User: What surface of the target does this antibody Fv cover?

Model: It covers two helices and the adjoining loops of the HMA domain of Pseudomonas fluorescens mercuric reductase. The structures and every gain, loss or tie described here are computed, not measured.

User: These are the sequences, numbered sequentially along each chain.

Target: MTEITVNGMTCTSCATHVKDALEKIPGVNAAVVSYPESRAQVMADTAVSHNQLLAAIAALGYQGS

Starting binder: VH: QVQLVQSGAEVKKPGSSVKVSCKASGGTISNDPISWVRQAPGQGLEWMGWILAVVGLTNYAQKFQGRVIITADESSNTAYMELNSLKSEDTAVYYCAKNSLSRGSSPGEAGVHFLEIWGQGTMVTVSS VL: DIVLTQTPLSLPVSLGDQASISCRSSQSLLHSDGNNGFHWYLQKPGQSPKLLIYKISNRASGVPDRFSGSGSGTDFTLKISRVEAEDLGVYFCSQSSHRLNTTFGAGTKLELK

Here is the predicted structure of the unmutated complex.
Amino acid sequence: MTEITVNGMTCTSCATHVKDALEKIPGVNAAVVSYPESRAQVMADTAVSHNQLLAAIAALGYQGS
Amino acid sequence: QVQLVQSGAEVKKPGSSVKVSCKASGGTISNDPISWVRQAPGQGLEWMGWILAVVGLTNYAQKFQGRVIITADESSNTAYMELNSLKSEDTAVYYCAKNSLSRGSSPGEAGVHFLEIWGQGTMVTVSS
Amino acid sequence: DIVLTQTPLSLPVSLGDQASISCRSSQSLLHSDGNNGFHWYLQKPGQSPKLLIYKISNRASGVPDRFSGSGSGTDFTLKISRVEAEDLGVYFCSQSSHRLNTTFGAGTKLELK
């Protein structure tokens, strides 16, 4: 499991959008995203790198770390 | 100075498929989404979908779900759009466009994407 | 699904006129996770579309200051203070939601009377 801080989410629909996008990445099994906690917890195959997840979050217009 | 150069015009029969290429120069396609937008003759713009090449993430407009496949080859810096089961109403100019990101005005605000760089377009004609 | 409705669809002008083009969104764009995700594109005859205004009111590089954008929520306006021949073409409003889903208005053709 990889934990990512996700800044820029302002509502439940933002968190749903991030979850849906992360779960579409090949090798991601599940994502739990919380906008109050600015956090995504991602369950992924070992081939999925932290930097790939950060790239996806950045492309959606959020700041991941 | 990113430039997007698309493959040449195509004439297709109904029921066939077309695959249009979009090669970038002056920058990579990997980290910014590449969108595909079409325009039927005399009509407006219709967004079809995008790809984020670095992770293989795609998103398709509902209208094209099941018929469109957007792919990318990072090594050749080229995105592709394949449209299957062609009909005469698919006759259009097909554009690729690179999204650019403008950051939010405050820390923690989401950024905003827009289609800043466009390819020259590829005419696809579907006729018997 | 966000629908953008442009008015008018055709706008005949004389050179030097002020022009105004409206675009209405079926949903507030302020609520999306990308605030100010509203843009204008210009497609001149025989050319690809080009970005004109991004984030409601920001002019793209090389766009003259006679172009201005305004609006919020559901109602957006593009104004041209003095129309020149190079401004003729089709103007499309657009939104880019938090999933990068892009919707275009039907277009407004700016043409000579």
């Amino acid at each position: 499991m990889t934990e990512i801080t996700v800044n820029g989410m302002t509502c439940t629909s933002c968190a749903t959008h991030v979850k849906d996008a992360l779960e579409k990445i090949p090798g991601v099994n599940a994502a739990v995203v919380s906008y109050p906690e600015s956090r995504a917890q991602v369950m992924a195959d070992t081939a999925v790198s932290h930097n790939q997840l950060l790239a996806a979050i950045a492309a959606l217009g959020y700041q991941g770390s | 100075q990113v430039q997007l150069v698309q493959s040449g015009a195509e004439v297709k029969k109904p029921g066939s498929s077309v695959k249009v290429s979009c090669k970038a120069s002056g920058g990579t396609i990997s980290n910014d989404p590449i969108s595909w937008v079409r325009q039927a003759p005399g009509q407006g713009l219709e967004w079809m979908g995008w790809i984020l090449a670095v992770v293989g993430l795609t998103n398709y407009a509902q209208k094209f779900q099941g018929r469109v496949i957007i792919t990318a080859d990072e090594s050749s810096n080229t995105a592709y759009m394949e449209l299957n089961s062609l009909k005469s109403e698919d006759t259009a100019v097909y554009y690729c466009a690179k999204n650019s990101l403008s950051r939010g005005s405050s820390p923690g605000e989401a950024g905003v994407h827009f289609l800043e760089i466009w390819g020259q377009g590829t005419m696809v004609t579907v006729s018997s | 699904d966000i629908v953008l409705t442009q008015t008018p669809l055709s706008l005949p002008v004389s050179l030097g006129d002020q022009a105004s083009i409206s675009c209405r969104s079926s949903q507030s764009l302020l609520h999306s996770d990308g605030n100010n995700g509203f843009h204008w594109y210009l497609q001149k005859p025989g050319q690809s579309p080009k970005l004109l205004i991004y984030k409601i009111s920001n002019r793209a590089s090389g766009v003259p200051d006679r172009f201005s954008g305004s609006g919020s929520g559901t109602d957006f306006t593009l104004k041209i203070s003095r129309v020149e021949a190079e401004d003729l073409g089709v103007y499309f409003c657009s939104q880019s939601s938090h999933r990068l889903n892009t919707t275009f208005g039907a277009g407004t053709k700016l043409e000579l009377k």

Does combining heavy G108H, light S97N and light R99L impair binding?

Model: No, predicted binding improves, making this the parent sequence, the best so far. Light Leu99 packs against target His17 as arginine did, and may suit that ring by being uncharged. Heavy His108 only grazes the target, and light position 97 makes no steady contact either way. No single replacement can take the credit.

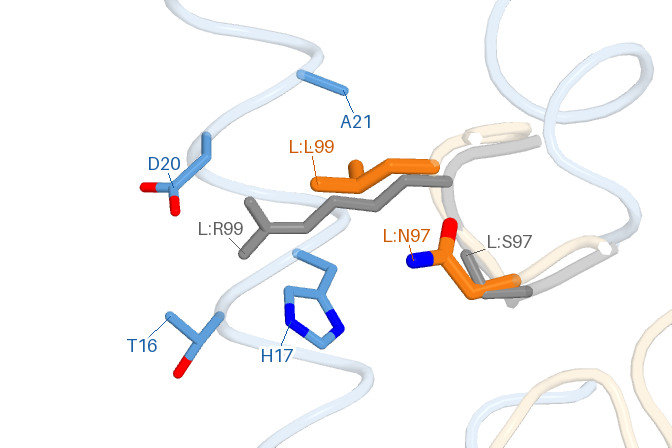
Light R99L and S97N are shown with target His17 and Ala21, with old side chains gray, new ones orange and target residues blue. Dashes in these pictures mark polar contacts in a single prediction; the text counts only contacts that most of the models share.

User: How would you classify heavy V55S, heavy A110P and light S96T together?

Model: Affinity-enhancing, as predicted, so all are kept. Heavy Ser55 retains valine's packing on target Ile25, loses Ala56, and hydrogen-bonds to the Gln52 backbone. Heavy Pro110 rests on target Tyr62 as alanine did, perhaps stiffening CDR-H3. Light Thr96 has no steady contact. Elsewhere, heavy Asn31 gains a hydrogen bond to target Asn51.

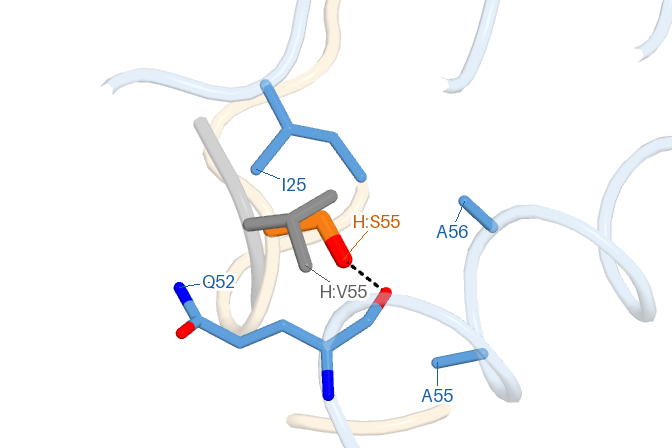
Heavy V55S is shown with target Ile25, Gln52, Ala55 and Ala56.

User: Should I worry about heavy S55A with heavy G111P?

Model: Yes, binding is predicted to worsen, so the parent sequence stays. Alanine lacks the hydroxyl that bonded to target Gln52. Proline has no amide hydrogen, and the backbone hydrogen bond between heavy Gly111 and target Gly61 gives way to simple packing. Either loss could matter.

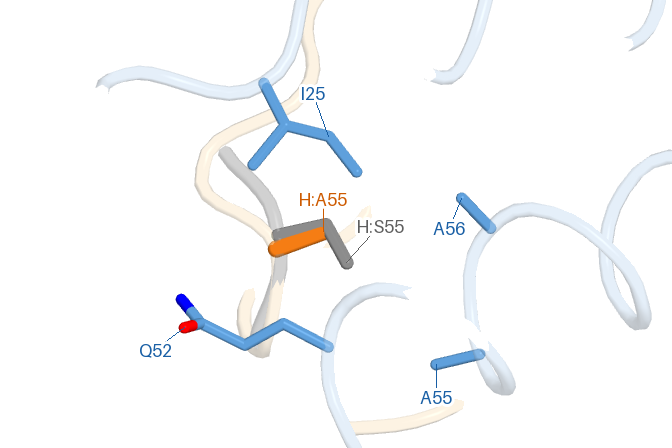
Heavy S55A is shown with target Ile25 and Gln52.

User: If we introduce heavy G56A and light N35G, should we expect improvement?

Model: Yes, improvement is expected, and both carry forward. Heavy Gly56 had no steady contact, whereas alanine's methyl reaches target Pro26, a plausible nonpolar gain. Light position 35 has no steady contact before or after, though it may contribute indirectly.

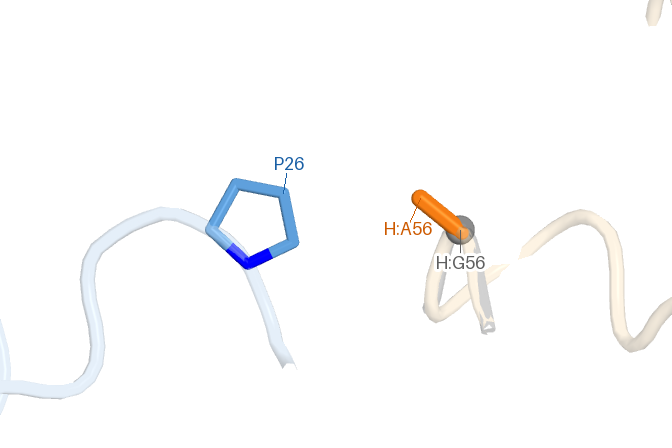
Heavy G56A is shown with target Pro26.

User: Does heavy S55V with light N97S weaken binding?

Model: No, predicted binding is about the same, and the parent sequence stands. Heavy Val55 trades the hydrogen bond to target Gln52 for packing against it, while light Ser97 makes no steady contact. Serine's bond therefore seems dispensable.

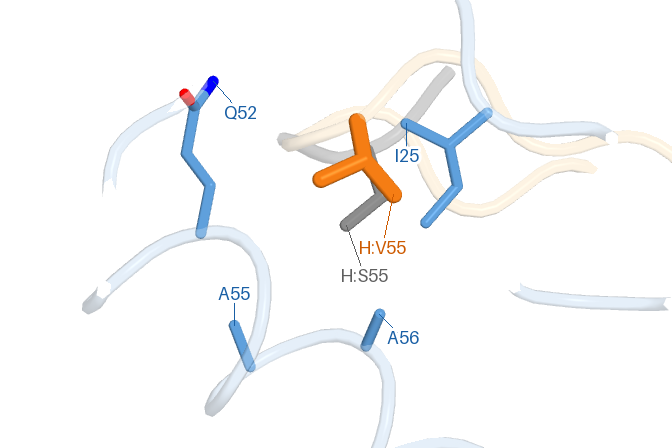
Heavy S55V is shown with target Ile25 and Gln52.

User: Compared with the parent sequence, does the heavy A56K, R103K and G111R version bind better?

Model: No, predicted binding declines sharply. Heavy Lys56 still touches target Pro26, and heavy Arg111 keeps the Gly61 bond while adding packing on Gln63. But heavy Lys103 loses arginine's hydrogen bond to the target Tyr62 backbone and its packing on Gln63, perhaps because it lacks the flat guanidinium group. Heavy Pro107 also loses its backbone bond to target Gly8.

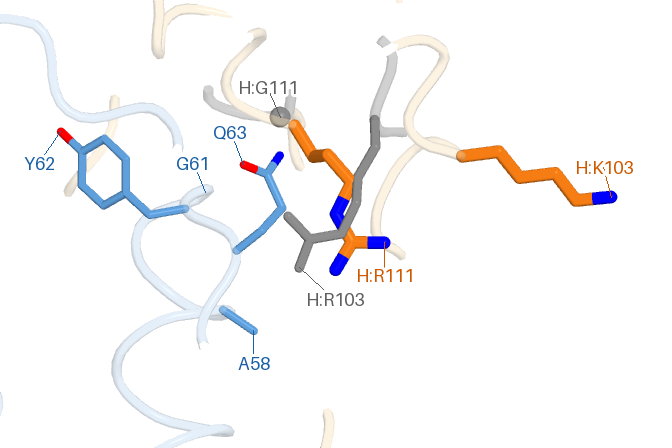
Heavy R103K and G111R are shown with target Gly61, Tyr62 and Gln63.

User: Do heavy R103G, heavy P110G and light H98F impair binding?

Model: Yes, severely in the prediction. Heavy Gly103 loses arginine's contacts, and heavy Gly110 no longer packs on target Tyr62. Two new glycines may also loosen the loop. Light Phe98 still packs on target His17 but cannot make histidine's hydrogen bond to it.

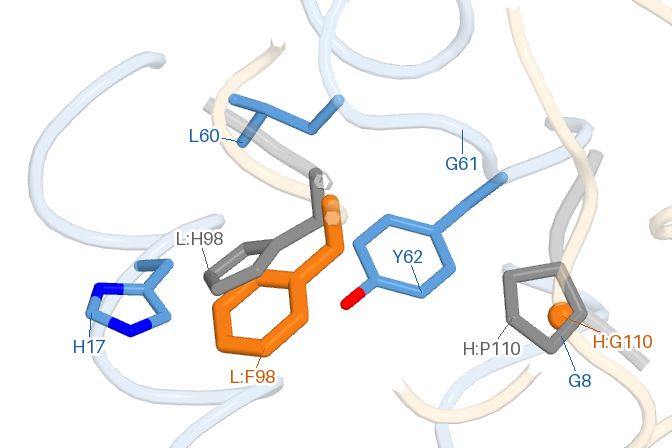
Light H98F and heavy P110G are shown with target His17 and Tyr62.

User: How do you classify heavy L57Y, heavy L101F and light D33G?

Model: Strongly affinity-reducing, by prediction, with no reliable bound arrangement. Heavy Leu57 had nestled against target Lys24, Ile25 and Ala56, where tyrosine may be too bulky. Heavy Leu101 and light Asp33 only brushed the target. The cause cannot be singled out.

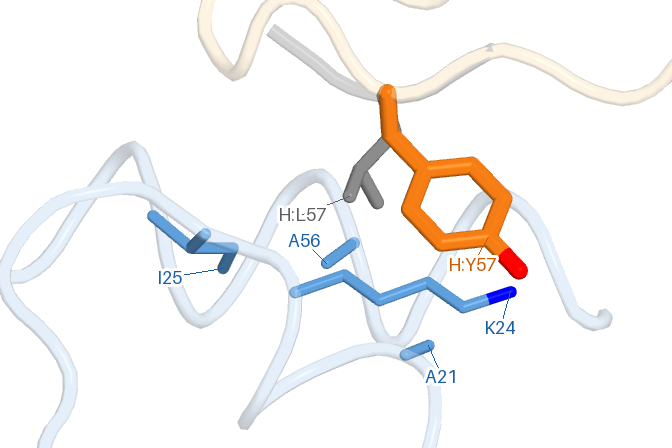
Heavy L57Y, laid onto the earlier design's pose, is shown with target Lys24, Ile25 and Ala56.

User: Might heavy S55V with heavy P110G wreck binding?

Model: Yes, binding is predicted to be far worse. Heavy Val55 packs on target Ile25 and Gln52, as it did in the roughly neutral trial. That points to heavy Gly110, which gives up proline's packing on target Tyr62 and only skims Gly8 and Gly61.

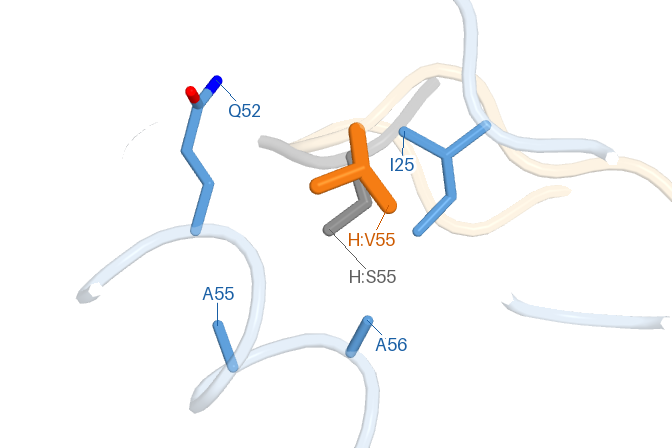
Heavy S55V is shown with target Ile25 and Gln52.

User: Should we expect improvement from heavy S55I, heavy G111Q and light H98F?

Model: No, expect a steep decline, and the complex cannot be modelled with confidence. The original residues hydrogen-bonded to target Gln52, Gly61 and His17, respectively. Isoleucine and phenylalanine cannot supply those side-chain bonds, and glutamine may strain a backbone suited to glycine, but these are inferences.

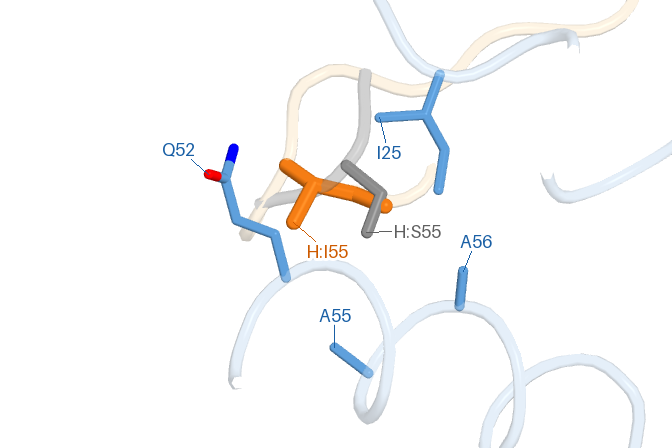
Heavy S55I is shown with target Ile25 and Gln52.

User: Do heavy N99Q, light L100P and light N101T weaken binding?

Model: No, they are predicted to strengthen it, and they join the parent sequence. Light Pro100 packs on target Ala59 as leucine did, and the other two positions have no steady contact before or after. Heavy Leu101 now packs on target Ala58. Proline may steady CDR-L3, but the contacts explain little.

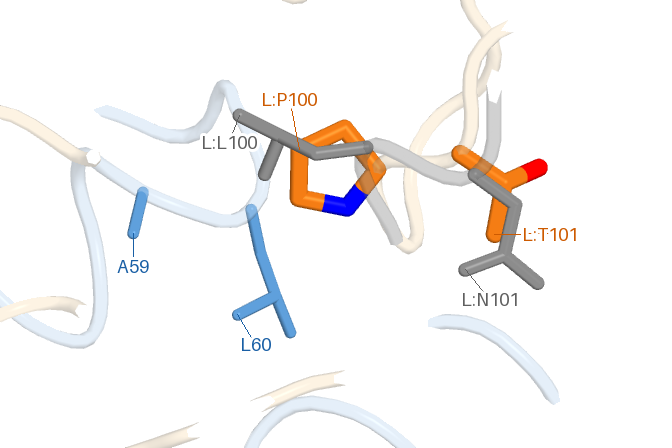
Light L100P and N101T are shown with target Ala59 and Leu60.

User: Against this parent sequence, does the heavy L101F and P107L version bind better?

Model: No, predicted binding falls a long way, with no dependable pose. Heavy Pro107 had packed on target Asn7 and formed a backbone hydrogen bond with Gly8, and leucine may not preserve that loop shape. Heavy Phe101 could also crowd target Ala58, where leucine sat.

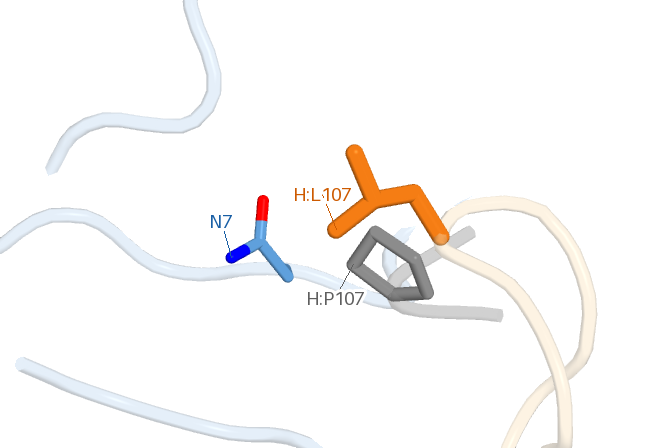
Heavy P107L, laid onto the earlier design's pose, is shown with target Asn7.

User: Do heavy N31L, P33F and L57Y impair binding?

Model: Yes, predicted binding is badly impaired, and the binder's placement is uncertain. Heavy Leu31 cannot make asparagine's side-chain hydrogen bond to target Asn51. The aromatic rings replace heavy Pro33, against target Ala59, and heavy Leu57, against Lys24, Ile25 and Ala56. These helix faces may lack room for them.

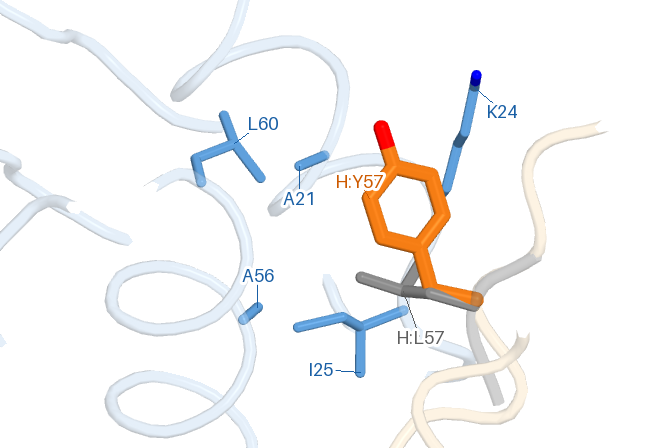
Heavy L57Y, laid onto the earlier design's pose, is shown with target Lys24, Ile25 and Ala56.

User: How would you classify heavy V112T with light F38L?

Model: Affinity-enhancing in the prediction, so both are kept. Neither position, in CDR-H3 and CDR-L1 respectively, steadily touches the target before or after. Heavy Leu101 gains packing on target Gly61, while heavy Arg103 loses its bond to Tyr62. The contacts leave the gain unexplained.

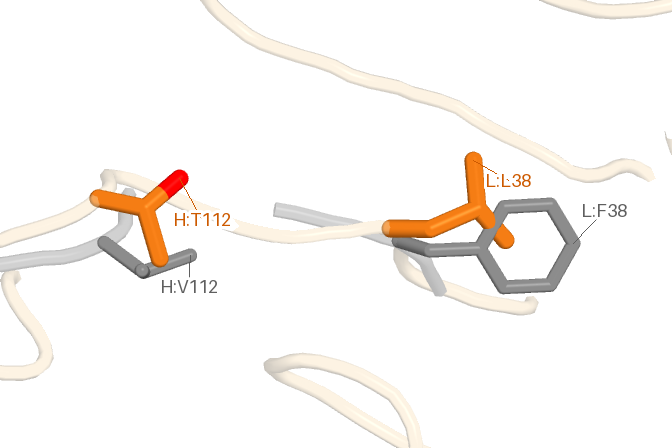
Heavy V112T and light F38L are shown, with no target residue close enough to draw.

User: Should I worry about heavy N31L with heavy L57A?

Model: Yes, predicted binding is much worse, and the binder adopts a different pose. Heavy Leu31 exchanges the hydrogen bond to target Asn51 for packing on Ala56, Ala59 and Leu60. Heavy Ala57 loses leucine's contacts and only grazes target Gln52. Together they probably remove anchors of the earlier pose.

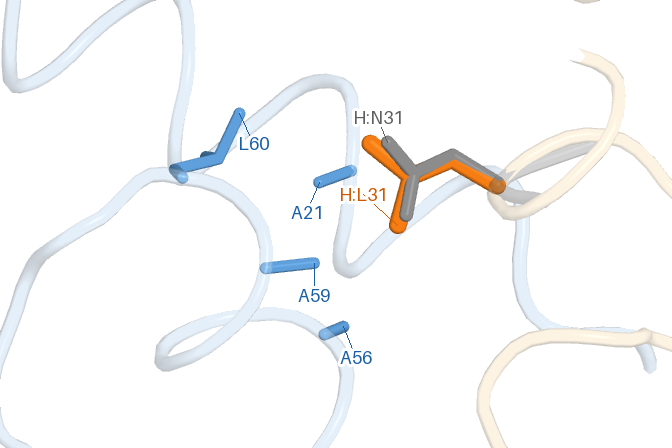
Heavy N31L, with the old binder laid onto the new pose, is shown with target Ala56, Ala59 and Leu60.

User: Which design is best overall?

Model: The parent sequence that gained heavy V112T and light F38L. Its predicted binding is far better than the start's, with a confidently modelled interface.

Final binder: VH: QVQLVQSGAEVKKPGSSVKVSCKASGGTISNDPISWVRQAPGQGLEWMGWILAVSALTNYAQKFQGRVIITADESSNTAYMELNSLKSEDTAVYYCAKQSLSRGSSPHEPGTHFLEIWGQGTMVTVSS VL: DIVLTQTPLSLPVSLGDQASISCRSSQSLLHSDGGNGLHWYLQKPGQSPKLLIYKISNRASGVPDRFSGSGSGTDFTLKISRVEAEDLGVYFCSQTNHLPTTTFGAGTKLELK

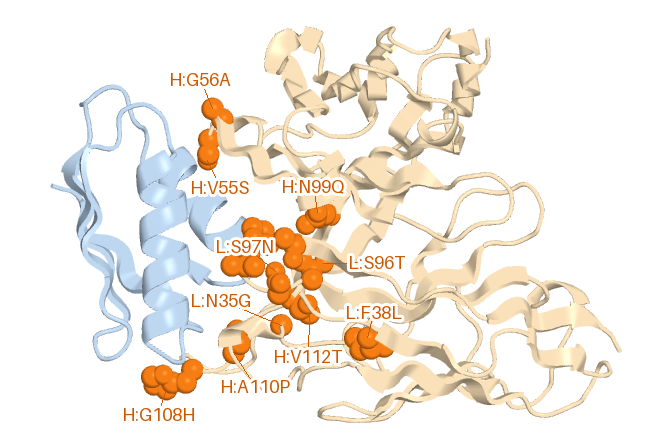
The final complex is shown with the target pale blue, the binder pale orange and side chains that differ from the start as orange spheres.

User: What does this target want from a binder?

Model: The predictions favor compact, mostly nonpolar side chains against its helices: heavy Pro33 on target Ala59, heavy Leu52 on Ala55 and Ala56, heavy Leu57 on Lys24 and Ile25, and light Leu99 on His17. Beside these, they favor heavy Ala56 on target Pro26, serine or valine at heavy 55, and heavy Asn31 bonding to target Asn51.

Along the target's loops and strands, they favor a well-shaped CDR-H3, with heavy Pro107 and Gly111 making backbone bonds to target Gly8 and Gly61, heavy Pro110 on Tyr62 and heavy Arg103 on Gln63. Heavy His113 and light His98 add hydrogen bonds to the target backbone from Ala58 to Leu60.

They disfavor glycine at heavy 110 most clearly. Variants with aromatics at heavy 33, 57 or 101 or light 98, or without heavy Asn31, Leu57, Arg103, Pro107 or Gly111, also fare poorly, though each carries several replacements, so the individual blame is uncertain.